The target is a bacterial mobilization protein.

Target sequence: MASIDERIAALEAKLKQEKARKAKILARQRAAQAKLTRQQDTRRKILVGAAILAKVERGEWPKDKLLAMMDATLTRADDRALFGLPAPTTDPALDGSEPVEPPALTKRP

Starting binder: SAYRRALSSLETYEAMVASGDPDDFPATFRQLVRTFMLLLQLPKDEVRELRRRARAARARFVRKVEDDAQ

In silico complex, binder last:
Amino acid sequence: MASIDERIAALEAKLKQEKARKAKILARQRAAQAKLTRQQDTRRKILVGAAILAKVERGEWPKDKLLAMMDATLTRADDRALFGLPAPTTDPALDGSEPVEPPALTKRP
Amino acid sequence: SAYRRALSSLETYEAMVASGDPDDFPATFRQLVRTFMLLLQLPKDEVRELRRRARAARARFVRKVEDDAQ
């Protein structure tokens, strides 16, 4: 038969185990809530962007106005490439009808 | 060819929308922007069908984004 000290140690070990389980459950709940918040933020961005792109596609918003805004705002080379803008400069390189050749391999400054 | 690049980008976008995984929505939107910009660089008459497909895929993507919030 186990001693009283052994029984107490077993209960203490069980309590620590249950506290650790509770902490894991709370951490999962916080992660799920953060994911939901991030998904809602992404949803807002996508809906706004899609609405603007639809206006430009229909001719209701000048494409040059969109490009000028992106040229003034975007700084990262791969973001600028999405809009046909030259890497690191503010001058529009795609003012003509033909796309410029993209860099074959780049390092970010 | 610029037309082929636009077509390839559109096909990739359509596949990403069909997948519908919410974890991929930011990447799917980035592909939408890439496709849109490639099509804008081409004469409207030359890409009329591609533009129609892109509009349909955009509408389907927006619907999936809206449905995910339900």

All structures and binding effects described here come from computational prediction, with no laboratory measurement behind them.

## Trial 1: F25Y/V62P

Each variant is compared with the template, the best design so far, which here is the starting binder. Its F25, on helix 2, grazes target I46, and its V62, on helix 3, grazes target L47 and A50. Following F25Y/V62P, the complex is predicted to be far less stable, with no reliable binding pose. Proline probably disrupts helix 3, though the added tyrosine hydroxyl may also matter.

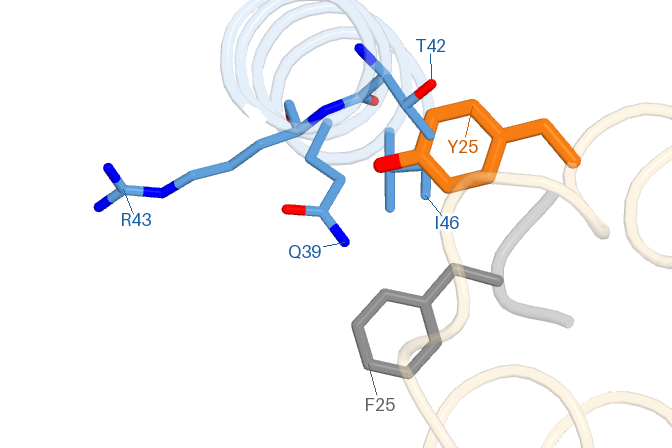
F25Y overlaid on the template's pose, with the old side chain gray, the new one orange, and target Q39, T42, R43 and I46 blue. Throughout, dashed lines are the polar contacts of just the one model drawn; the text follows the consensus of the predictions, so the two can differ.

## Trial 2: Q41I/F61H

Binder Q41 has no steady partner on the target, while F61, on helix 3, rests against target I46. Given Q41I/F61H, the binder is expected to bind far worse. It cannot be placed with confidence. The smaller, more polar histidine may cover isoleucine poorly, but the swaps are not tested separately.

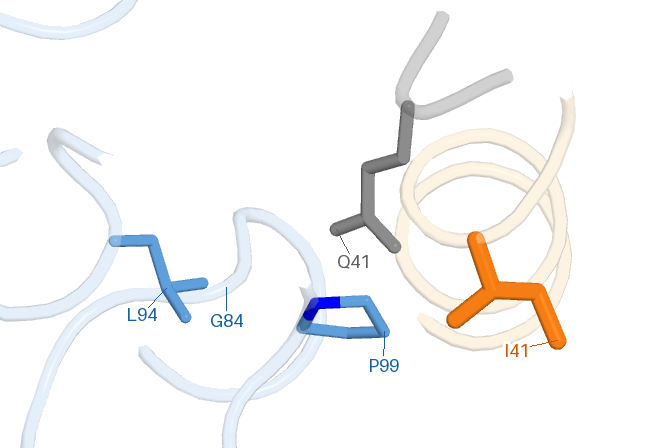
Q41I overlaid on the template's pose, with target G84, L94 and P99.

## Trial 3: F61E/A69T

These swaps change F61, the partner of target I46, and A69, which makes no lasting contact at the end of helix 3. In the model, F61E/A69T appears to disfavor binding strongly, and the pose is uncertain. Together with trial 2, this suggests that target I46 needs a nonpolar neighbor.

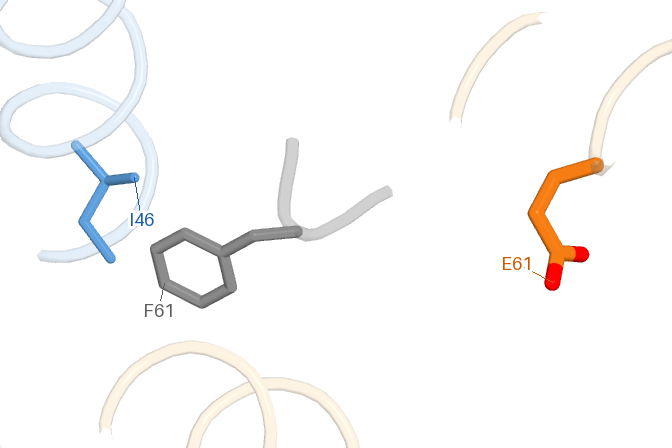
F61E overlaid on the template's pose, with target I46.

## Trial 4: R34I

Binder R34, on helix 2, lies against target L82. The R34I variant is predicted to bind less tightly than the template. No dependable pose emerges. Arginine's long, flexible stem may reach the leucine in a way that short, branched isoleucine cannot.

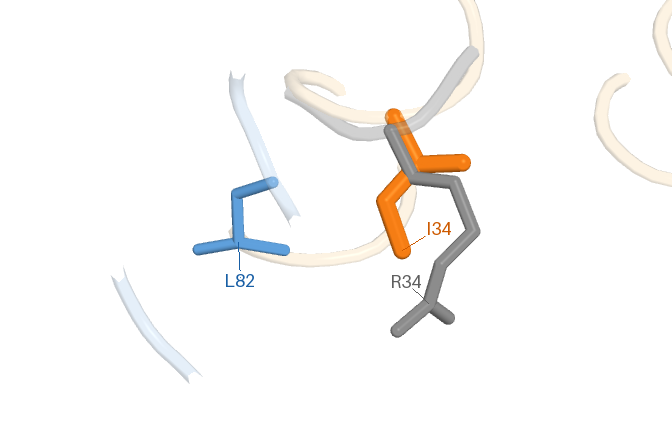
R34I with target L82.

## Trial 5: D68S/A69L

Neither D68 nor A69, near the binder's C-terminus, touches the target consistently. The binder with D68S/A69L is predicted to outbind the template, and both swaps are carried forward.

S68 now lies against target R43 and hydrogen-bonds to it, including through the backbone. L69 meets target Q40 and R43, and binder E66 gains contact with target L47. The pair probably fastens the helix end, combining a small polar group with added nonpolar surface, although neither swap can be credited alone.

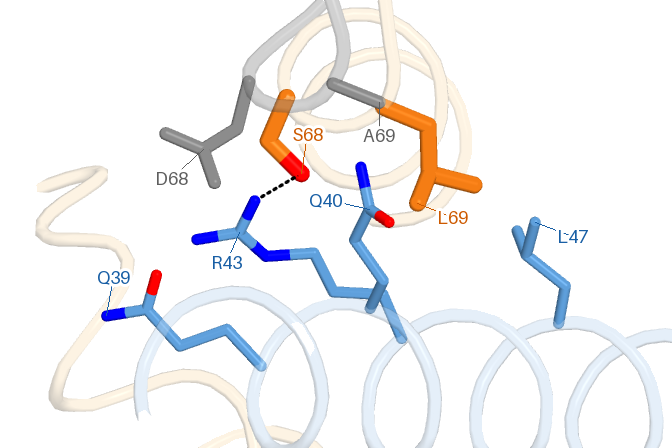
D68S/A69L with target Q39, Q40, R43 and L47.

## Trial 6: R34W

In the new template, R34 only brushes target L82. Next to that template, the R34W variant is predicted to bind worse. W34 contacts target L82, E101 and P102, and binder L40 gains a backbone hydrogen bond to target K63. However, binder F36 loses target V56, and binder M37 loses target L67. The bulky ring may shift helix 2, making new contacts at the expense of existing ones.

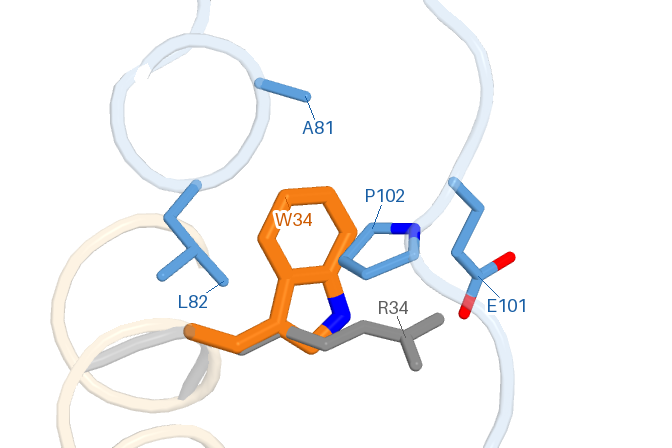
R34W with target A81, L82, E101 and P102, the template overlaid on the variant's pose.

## Trial 7: F29D

Binder F29, on helix 2, covers target I46, G49 and L53. Following F29D, the modelled complex is far less stable and has no well-defined pose. Glycine's lack of a side chain leaves room for a ring on the target helix. Aspartate probably leaves that space unfilled while bringing charge into a nonpolar patch.

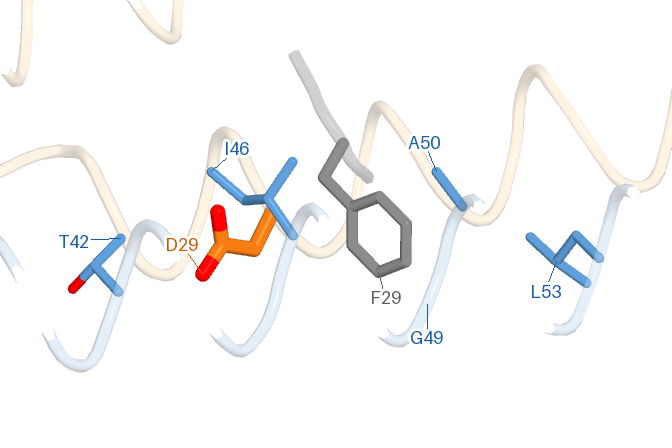
F29D with target T42, I46, G49, A50 and L53.

## Trial 8: R51K/R55H

Binder R51 and R55, on helix 3, both form salt bridges with target E57. If given R51K/R55H, the binder is predicted to bind worse. K51 has no steady contact, H55 touches and hydrogen-bonds to target E57, and binder R58 picks up a salt bridge to it. This rearrangement apparently cannot replace the reach and charge of the original arginines.

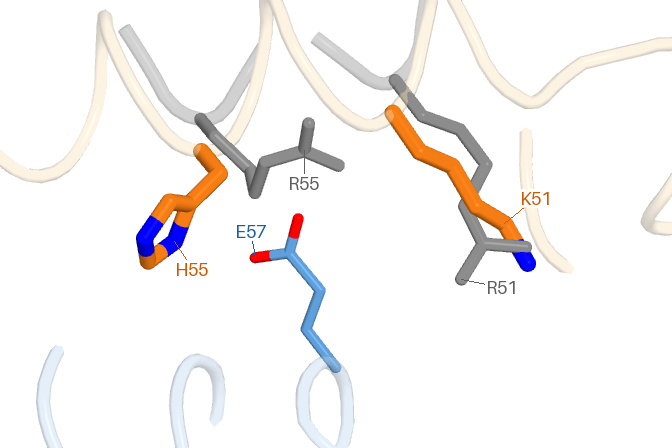
R51K/R55H with target E57.

## Trial 9: R51Y/L69F

Binder R51 pairs with target E57, and L69 sits against target Q40 and R43. Taken together, R51Y/L69F appears to disfavor predicted binding strongly, leaving no trustworthy pose. Tyrosine cannot form the salt bridge, and a rigid phenylalanine may fit poorly at the helix end. Either could be responsible.

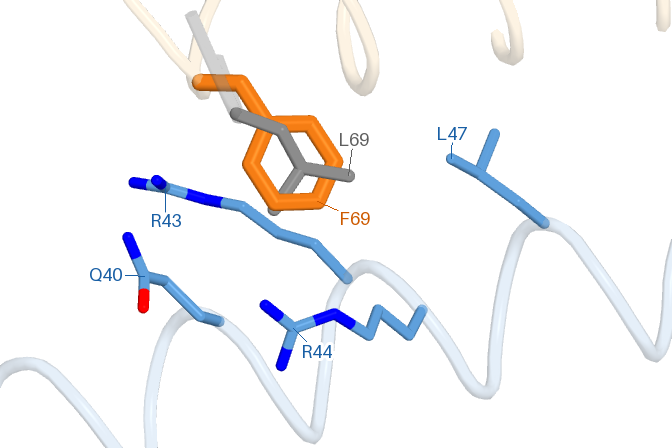
L69F with target Q40, R43, R44 and L47.

## Trial 10: V65I/E66Q

On helix 3, V65 contacts target R43 and L47, and E66 also meets that leucine. The V65I/E66Q variant is expected to bind less tightly than the template. I65 keeps valine's partners and adds target I46, while Q66 loses steady contact. Crowding at 65 or lost packing at 66 may be the cause, but the contacts do not settle it.

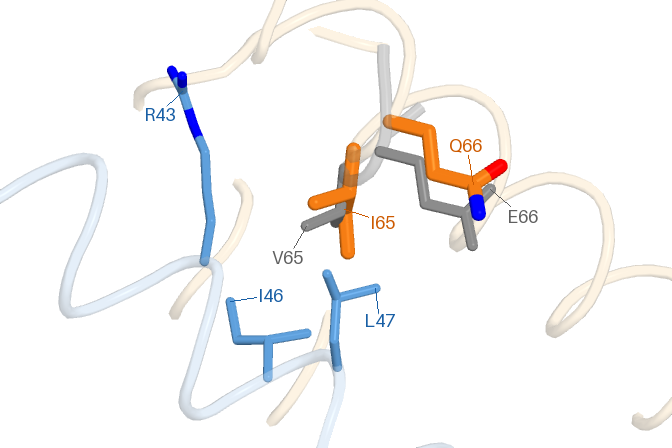
V65I/E66Q with target R43, I46 and L47.

## Trial 11: R30M/R55Y

Binder R30, on helix 2, leans on target L82, while R55 lies along target E57 in a salt bridge. The binder with R30M/R55Y falls far short of the template in predicted binding, and its placement is unresolved. Both swaps remove positive charge, which plausibly matters near the target's acidic side chains.

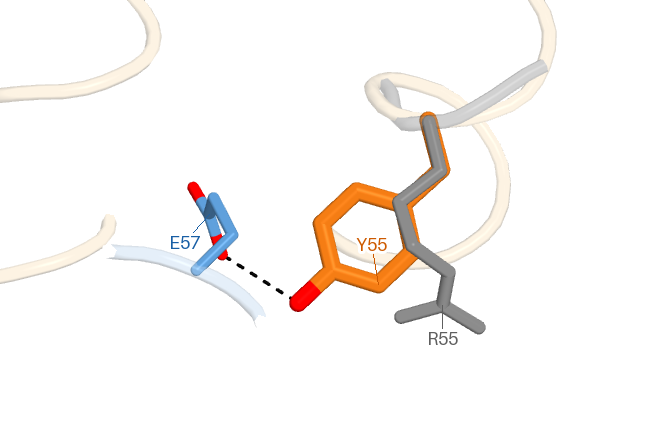
R55Y with target E57.

## Trial 12: R30K/R55K

The same arginines, partners of target L82 and E57, now become lysines. Compared with the template, R30K/R55K is predicted to bind worse. Neither lysine holds a steady contact. Charge alone therefore seems insufficient at one or both sites, where arginine offers more length and a broader hydrogen-bonding group.

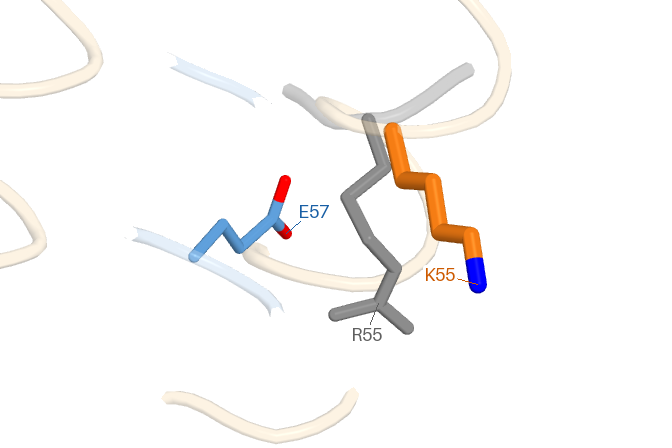
R55K with target E57.

## Trial 13: R30T/V33F

Binder R30 touches target L82, and V33, a helical turn away, sits against target F83. Following R30T/V33F, the computed complex is far less stable, with no convincing pose. Phenylalanine may overfill the valine's space, while threonine may be too short to replace arginine.

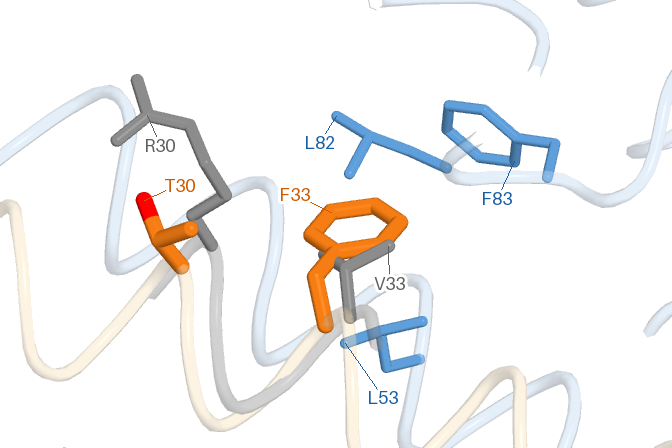
R30T/V33F with target L53, L82 and F83.

## Trial 14: A54F

Binder A54, on helix 3, has no regular contact with the target. Given A54F, the binder is predicted to bind better, and this variant becomes the template.

F54 only skims target E57. Binder R58 gains a salt bridge to that glutamate as binder R51 loses its own, and binder L32 loses contact with target L53. These contacts do not clearly explain the gain, though the ring might adjust how helix 3 sits.

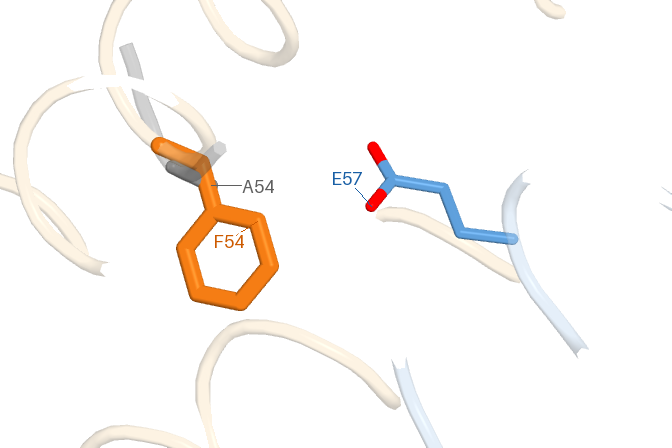
A54F with target E57.

## Trial 15: F29I/E66Y

Binder F29 now covers target I46, G49 and A50, and E66 touches target L47. As a pair, F29I/E66Y appears to disfavor binding heavily in the model, which finds no reliable pose. Alongside F29D, this suggests that position 29 needs the ring's shape as well as its hydrophobicity, although tyrosine at 66 could also interfere.

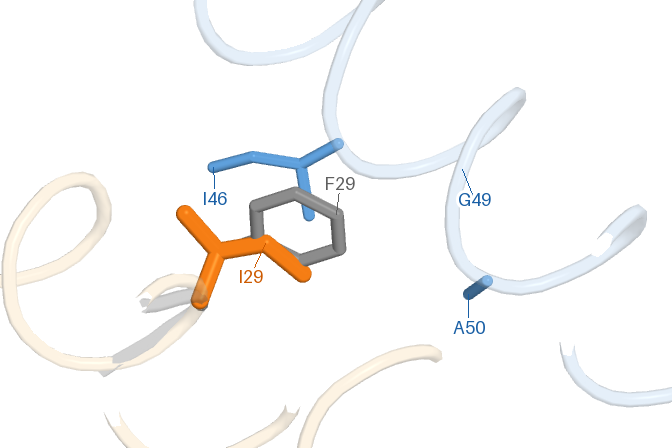
F29I with target I46, G49 and A50.

## Trial 16: R55K/L69I

Binder R55 forms a salt bridge with target E57, and L69 contacts target Q40, R43 and R44. The R55K/L69I variant is predicted to bind less tightly than the template. This time K55 keeps the salt bridge, while I69 retains the target arginines but loses Q40. Isoleucine's earlier branching may fit less well, or lysine may be a weaker partner even when it reaches.

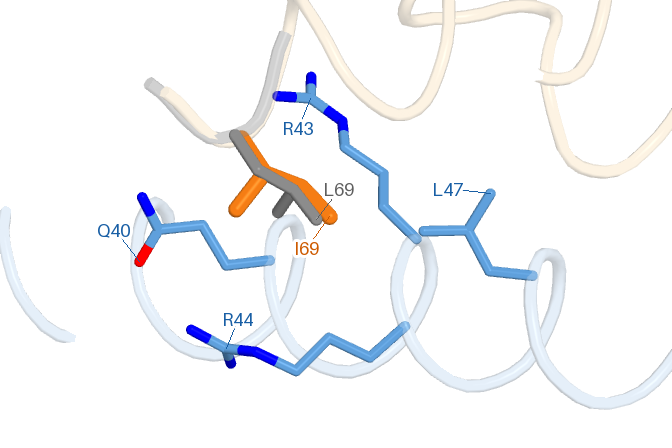
L69I with target Q40, R43, R44 and L47.

## Trial 17: F36T/E66A

Binder F36, on helix 2, lies across target L53, V56 and E57, and E66 meets target L47. The binder with F36T/E66A is predicted to outbind the template, and both swaps are kept.

T36 only brushes target L53 and E57, but binder F29, L32 and V33 all gain contact with target L53. A66 still meets target L47. Less bulk at 36 may let helix 2 settle closer, while alanine may stabilize helix 3. Their contributions cannot be separated.

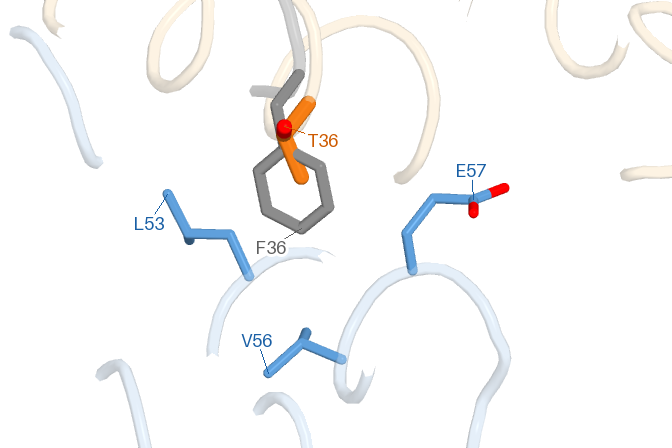
F36T with target L53, V56 and E57.

## Trial 18: V62Y

Binder V62 lightly touches target L47 and A50. Next to the template, the V62Y variant is expected to bind far worse, and it cannot be confidently positioned. A light contact need not mean spare room: tyrosine probably crowds the facing target helix.

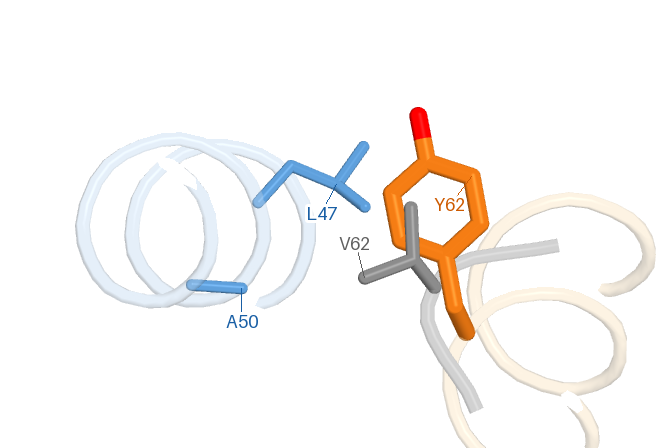
V62Y with target L47 and A50.

## What the target wants

The best design comes from trial 17 and carries F36T/A54F/E66A/D68S/A69L. It is predicted to bind far better than the start, with a confidently modelled interface.

Final binder: SAYRRALSSLETYEAMVASGDPDDFPATFRQLVRTTMLLLQLPKDEVRELRRRFRAARARFVRKVADSLQ

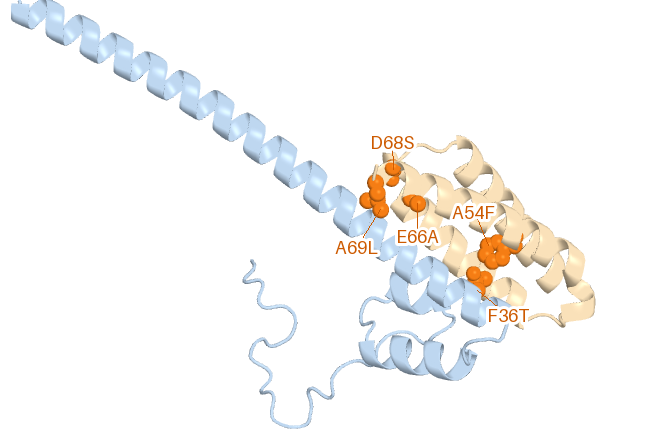
The whole final complex, with the target pale blue, the binder pale orange, and side chains that differ from the start as orange spheres.

The predictions favor a nonpolar core on binder helices 2 and 3. F29 covers target I46, G49, A50 and L53, and F61 also meets target I46. Binder L32, V33 and M37 extend this surface over target L53, L82 and F83.

Around the core, they favor arginines. Binder R30 pairs with target D79 and joins R34 against target L82, while binder R51, R55 and R58 converge on target E57. Toward the end of helix 3, they favor compact V65 and A66 against target L47, S68 hydrogen-bonding to target R43, and L69 against target Q40, R43 and R44. Phenylalanine is favored at binder position 54 for unclear reasons, and threonine at 36 at least in combination with A66.

Single swaps argue against aspartate at 29, isoleucine or tryptophan at 34, and tyrosine at 62. Paired swaps warn, less specifically, against polar residues at 61, proline within helix 3, extra bulk at 33 or 65, and replacing L69 or the arginines at 30, 51 and 55, even with similar side chains.